# Editing a Minibinder Against a Deefgea BTB Domain-Containing Protein

A tyrosine lay on a strand of the target, a BTB domain-containing protein from Deefgea, offering a binder both an aromatic ring and a hydroxyl group. Around it were an arginine, another tyrosine and a proline-containing loop.

Target sequence: MAEIKLKRTTWRGAILLEGTEPLMVKVSQASENQLELTSPNALPLDVVMRFYLDVLDASRKNHEYIPMKVKVAESVLVASAHVFRSKLKITQIDEKPLAMLKTALDALN

Starting binder, 77 residues: NKEEEKEEDMKMLIRLMRKILKKLRKMVKEGDEEDEEERKEMIADLRFLVRMLKKYGVDPEAKELLEESKKFLEKNQ

Backbone model:
Amino acid sequence: MAEIKLKRTTWRGAILLEGTEPLMVKVSQASENQLELTSPNALPLDVVMRFYLDVLDASRKNHEYIPMKVKVAESVLVASAHVFRSKLKITQIDEKPLAMLKTALDALN
Amino acid sequence: NKEEEKEEDMKMLIRLMRKILKKLRKMVKEGDEEDEEERKEMIADLRFLVRMLKKYGVDPEAKELLEESKKFLEKNQ
């Protein structure tokens, strides 16, 4: 039953890294421990960053933001689309935010 | 459309900052020591986001949020 796999999403998020401007990104796929996203700018590899994932709450009317720390494992330029596609590992997420993420993932499909 | 994407980015930023500010006010009110490290990180996040929101300074909603956020940050270093 509990196999971790990436699910397609239309979620968005914000990447916060000191020394740069915050980046608003589109999250194309997600799981309990990974994110795949596109961004207009390159993301630094192997740097831990704060990330806020924008999901809808149970009422489907309010946005909820799930805080976590992430690190870019892979990043490639998709030249035809003029965006960078990156795979991120979730390196730290507290218990309550993780429960929120699991709930949001279960609502997908 | 570049103008619609900029508007969407601003709205997301405003929503995120409002949620951060609301949670920070609750943390300060309750004074829970377990939340000290997360509180510090969220304060840094808010300070960072204030700099970004200044780009949208003419928007009435952004101006209001900037004032609220700055007051909070001055009081809760």

The binder faced this site with its first two helices. All structures and binding outcomes were computed rather than measured. Each mutant was compared with the working design, the best so far, which changed only when an edit was adopted.

## K55Q

Under K55Q, the predicted interface became neither stronger nor weaker. Binder Lys55, on helix 2, had formed a salt bridge with target Glu21, whereas the neutral glutamine found no lasting partner. That charge pair appeared dispensable.

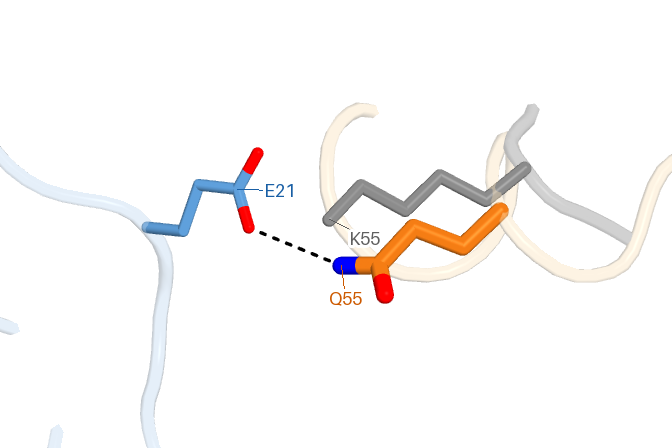
K55Q beside target Glu21, with the old side chain gray, the new one orange and the target's residues blue. Dashes in these pictures mark polar contacts in a single prediction; the text goes by what most predictions agree on, which may be fewer bonds.

## M42S

Introduced into helix 2, M42S left the predicted affinity conserved. Methionine and serine alike only grazed target Arg50 and Tyr52, so shortening the side chain removed little from the interface.

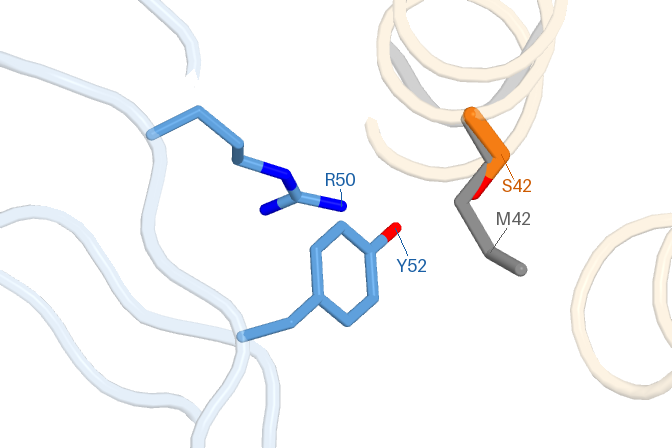
M42S with target Arg50 and Tyr52.

## L13E

Carrying L13E, the binder was predicted to bind much as the working design did. Glutamate retained the leucine's contact from helix 1 to target Met24, perhaps through the nonpolar stem of its side chain.

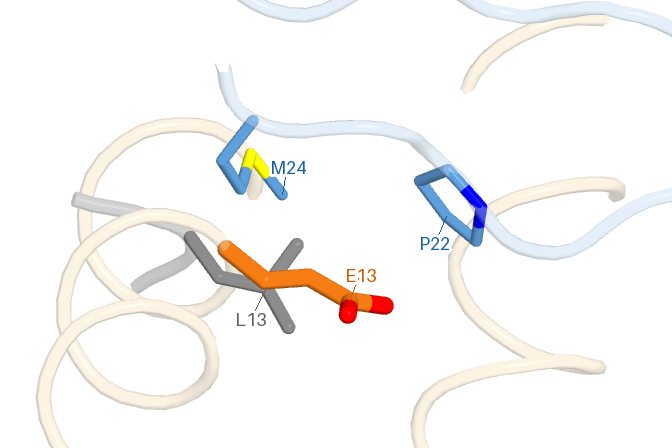
L13E with target Pro22 and Met24.

## L16M

The modeled complex suggested that L16M did not change binding. Binder Leu16, on helix 1, rested against target Tyr52 and Tyr65. Methionine, similarly hydrophobic but more flexible, kept both contacts and also reached target Ala14, to no evident benefit.

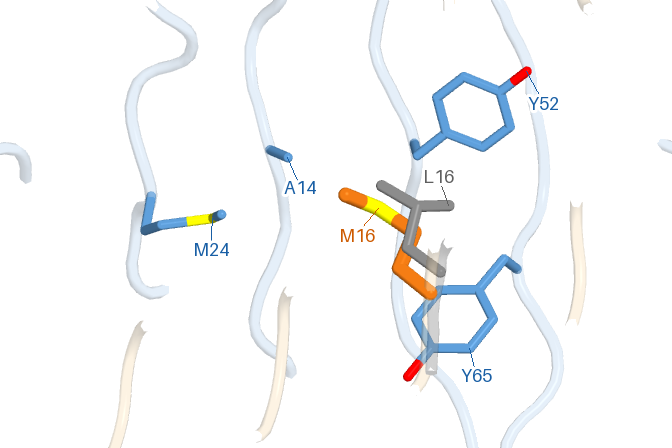
L16M among target Ala14, Met24, Tyr52 and Tyr65.

## D9E

For D9E, the prediction was no difference. Lengthening this helix 1 acid preserved its contact with target Met24 but broke its salt bridge to target Arg12, which therefore seemed to contribute little.

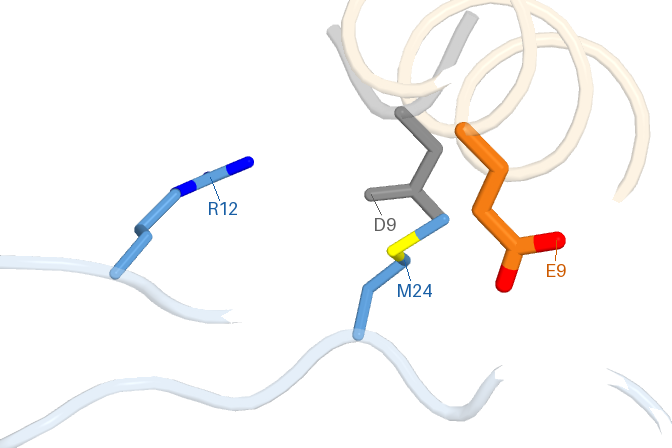
D9E with target Arg12 and Met24.

## L49V

The L49V mutant was predicted to be neither a stronger nor a weaker binder. The shorter valine on helix 2 lost the leucine's contacts with target Leu16 and Pro22. Binder Tyr56 gained a hydrogen bond to target Glu21, which may have compensated.

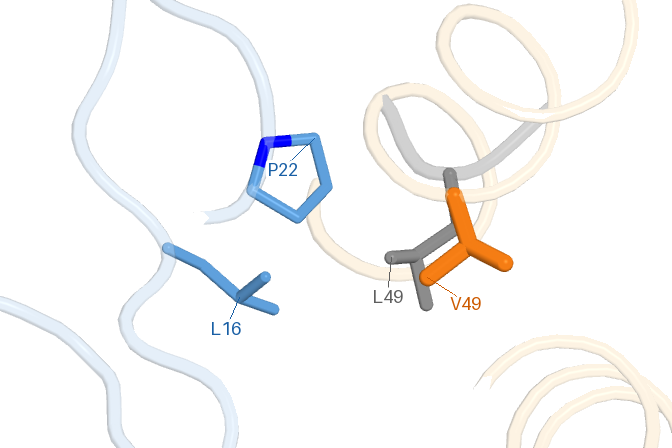
L49V with target Leu16 and Pro22.

## R15G

Under R15G, the predicted interface became stronger. Binder Arg15, on helix 1, had formed a salt bridge with target Asp54, leaned against target His63 and Tyr65, and hydrogen-bonded to that tyrosine. Glycine merely brushed Tyr65, and binder Phe48 also lost contact with target Glu18.

These losses did not explain the gain. Possibly, removing a bulky side chain let the helix settle more comfortably against the target. R15G entered the working design.

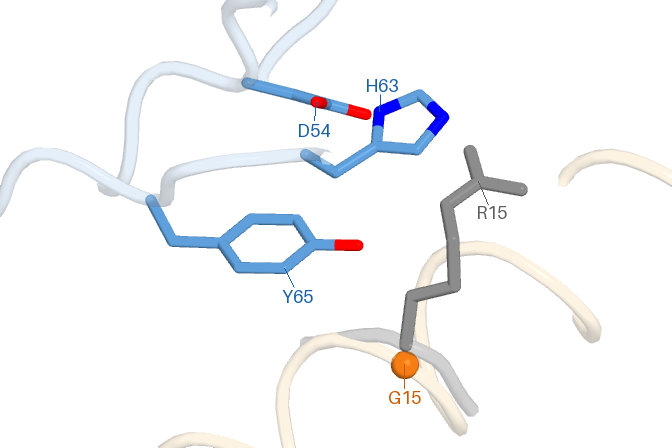
R15G with target Asp54, His63 and Tyr65.

## D45I

Introduced into helix 2, D45I severely compromised the predicted affinity. Binder Asp45 had touched target Leu16, formed a salt bridge with target Arg50 and hydrogen-bonded to target Tyr52. Isoleucine could supply neither polar bond, which probably accounted for the loss. The mutant could not be placed reliably on the target, so its contacts remained unknown, and aspartate was retained.

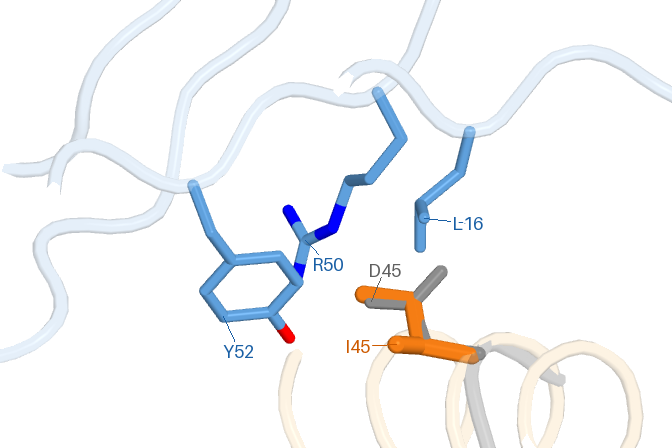
D45I laid onto the earlier design's pose, with target Leu16, Arg50 and Tyr52.

## E68Q

Carrying E68Q, the binder was expected to bind about as well as the working design. Neither side chain at this helix 3 position engaged the target consistently. A salt bridge appeared elsewhere, between binder Glu8 and target Arg12, without altering the outcome.

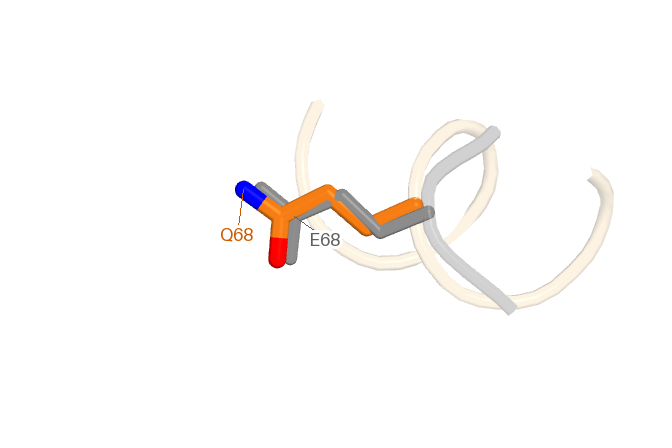
E68Q, with no target residue close enough to be drawn.

## G15F

The modeled complex suggested that G15F loosened binding. Phenylalanine restored the contacts with target His63 and Tyr65 that glycine had given up, and binder Phe48 again met target Glu18. Since both arginine and phenylalanine fared worse than glycine, bulk seemed a likelier difficulty here than charge. Glycine stayed.

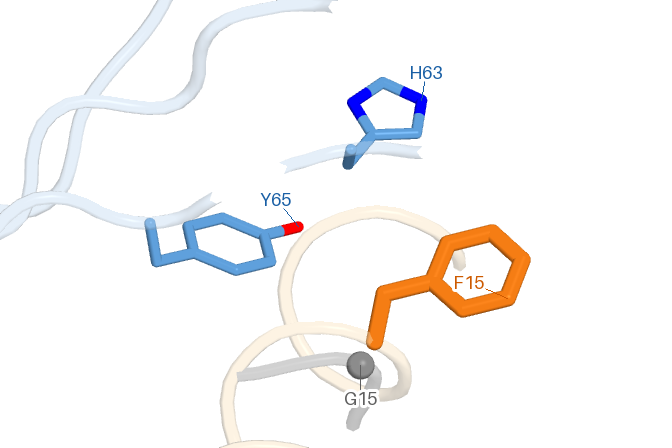
G15F with target His63 and Tyr65.

## K19R

For K19R, the computed verdict was no difference. Binder Lys19, on helix 1, paired with target Glu64 and lay against target Tyr65. Arginine did both and added a hydrogen bond to the backbone of target His63, but this additional polar contact brought no clear advantage.

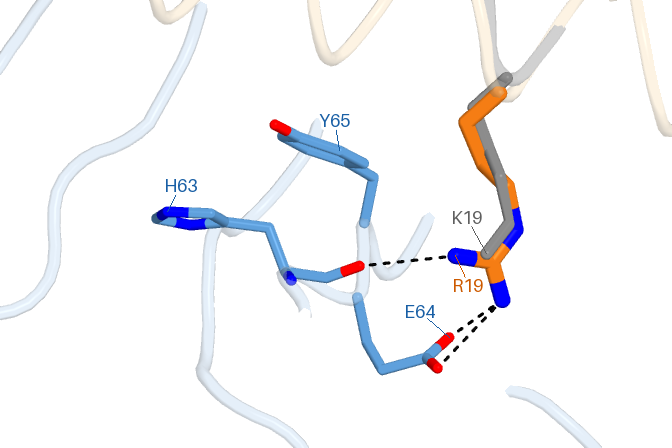
K19R with target His63, Glu64 and Tyr65.

## L13F

The L13F mutant was neither stronger nor weaker in predicted binding. In the working design, binder Leu13 touched target Pro22, and the larger phenylalanine reached target Met24 as well. With both an acid and an aromatic ring tolerated, this position appeared permissive.

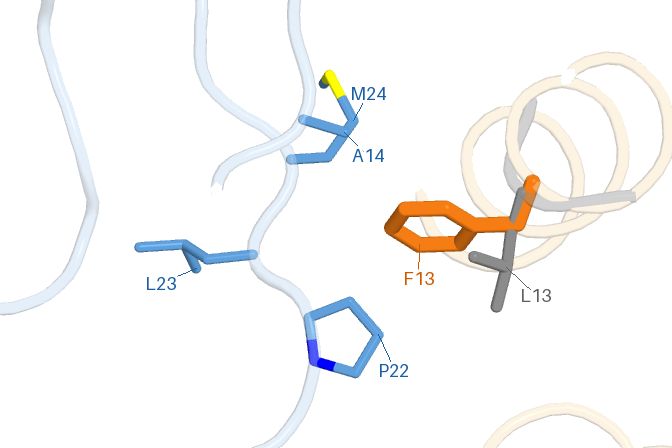
L13F among target Ala14, Pro22, Leu23 and Met24.

## K19F

Under K19F, the modeled interface grew stronger. Phenylalanine gave up the lysine's salt bridge to target Glu64, kept its contact with target Tyr65 and added one with target Tyr52. A nonpolar ring probably covered these tyrosines better than a flexible, charged chain of lysine or arginine. K19F joined R15G in the working design.

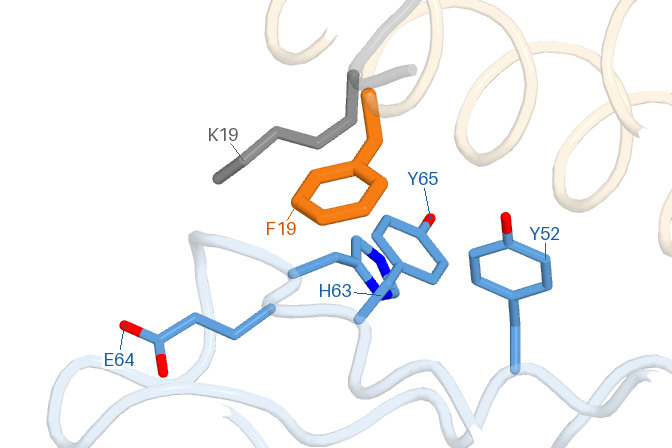
K19F with target Tyr52, His63, Glu64 and Tyr65.

## F48M

Introduced into helix 2, F48M improved the predicted affinity. Binder Phe48 had contacted target Leu16, Thr20 and Pro22, and methionine exchanged Thr20 for Leu17. Nearby, binder Leu49 gained contact with target Leu16, while binder Met52 shifted from target Glu21 to Met24. A slimmer side chain may have fitted the target's loop better and let its neighbors settle. F48M was adopted.

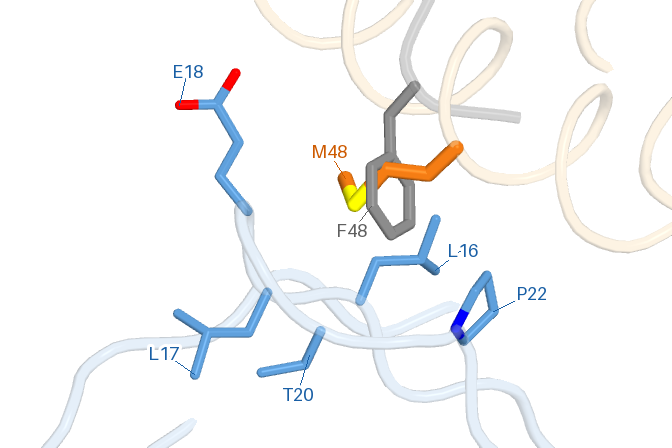
F48M with target Leu16, Leu17, Glu18, Thr20 and Pro22.

## I20L

Carrying I20L, the binder was predicted to be no different in strength from the working design. Both isomers reached from helix 1 to target Tyr52, suggesting that the position of the branch mattered little.

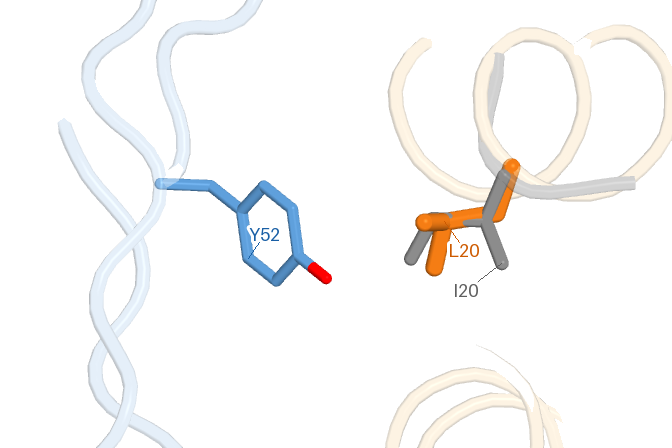
I20L beside target Tyr52.

## M48N

The modeled complex suggested that M48N left binding unchanged. Asparagine kept the methionine's contacts with target Leu16 and Pro22, and its amide hydrogen-bonded to the backbone of target Leu17 and Thr20. These bonds may have offset the loss of hydrophobic surface, giving a second way to fit the loop without a bulky ring. Methionine remained in the working design.

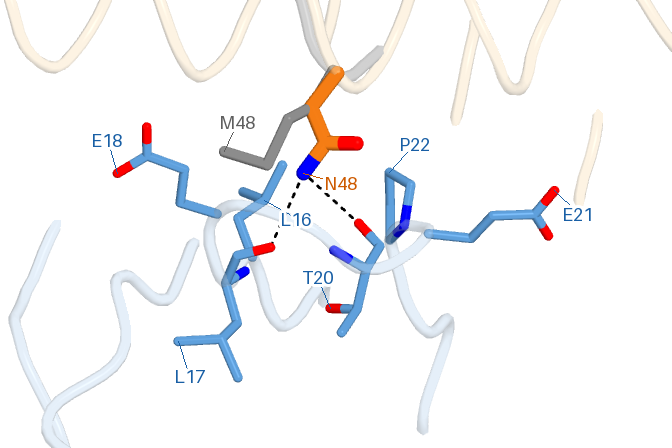
M48N with target Leu16, Leu17, Glu18, Thr20, Glu21 and Pro22.

## L16F

For L16F, the prediction was far worse binding. Like methionine earlier, phenylalanine at binder position 16 touched target Ala14 as well as Tyr52 and Tyr65. This time, however, binder Asp9 lost contact with target Met24, and binder Met12 with target Ala14. The rigid ring may have wedged helix 1 out of place where leucine and methionine could fit. The edit was discarded.

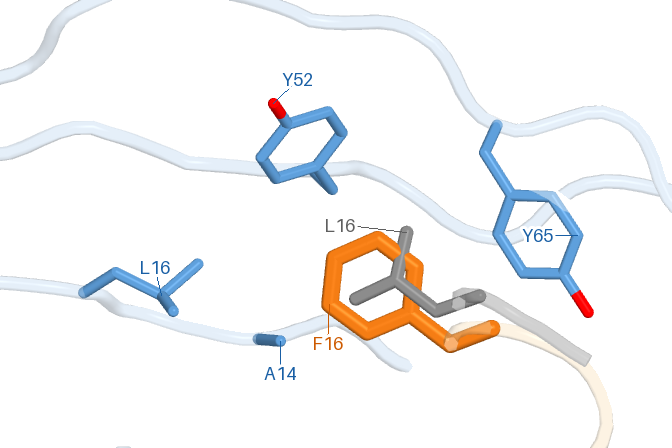
L16F among target Ala14, Leu16, Tyr52 and Tyr65.

## E5A

The E5A mutant bound neither more nor less strongly in the prediction. Alanine removed the salt bridge from binder Glu5, early in helix 1, to target Lys26 and made no lasting contact in its place. This charge pair, too, appeared expendable.

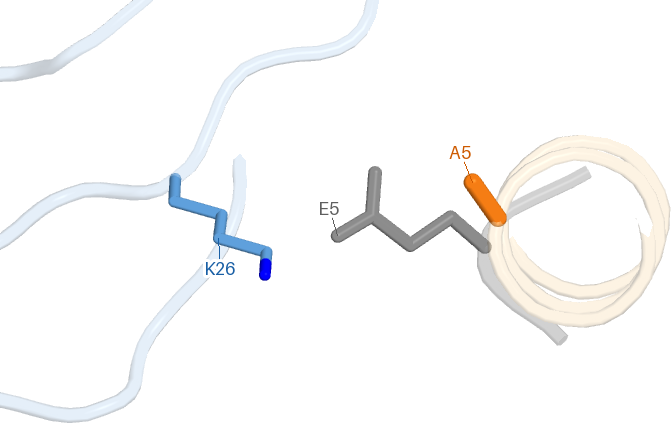
E5A beside target Lys26.

## The resulting design

The best design overall carried R15G, K19F and F48M. It was predicted to bind far better than the starting binder, and its interface was modeled with confidence.

Final sequence: NKEEEKEEDMKMLIGLMRFILKKLRKMVKEGDEEDEEERKEMIADLRMLVRMLKKYGVDPEAKELLEESKKFLEKNQ

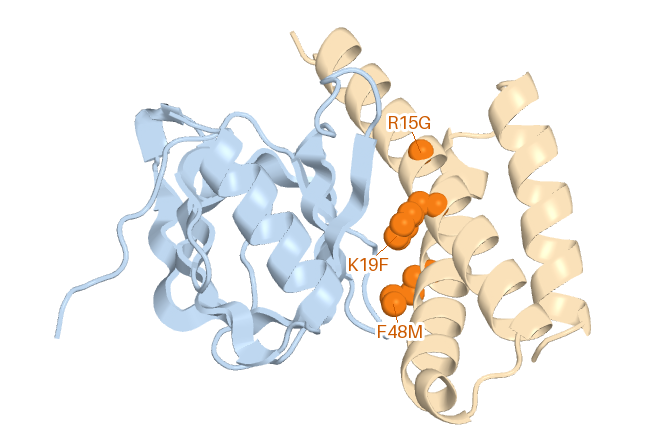
The whole final complex, with the target pale blue, the binder pale orange and the side chains that differ from the start as orange spheres.

## What the target wanted from a binder

The predictions favored an interface centered on target Tyr52. From helix 2, binder Asp45 hydrogen-bonded to this tyrosine and paired with target Arg50. From helix 1, the binder covered Tyr52 and Tyr65 with leucine or methionine at position 16 and phenylalanine at 19, while isoleucine or leucine at 20 added contact with Tyr52.

Beside this center, the predictions favored less bulk: glycine at binder position 15, and methionine or asparagine at 48, facing the target's loop. Binder Met12 against the target's strands, and Glu38 and Glu41 against target Arg50, also belonged to the interface, although their importance was not tested.

Binder positions 13, 42 and 49 tolerated the edits tried, and the salt bridges from positions 5, 9 and 55 could each be lost without a predicted cost. The choices to avoid were large side chains at 15, phenylalanine at 48 and, above all, an aromatic ring at 16 or a hydrophobic replacement for Asp45.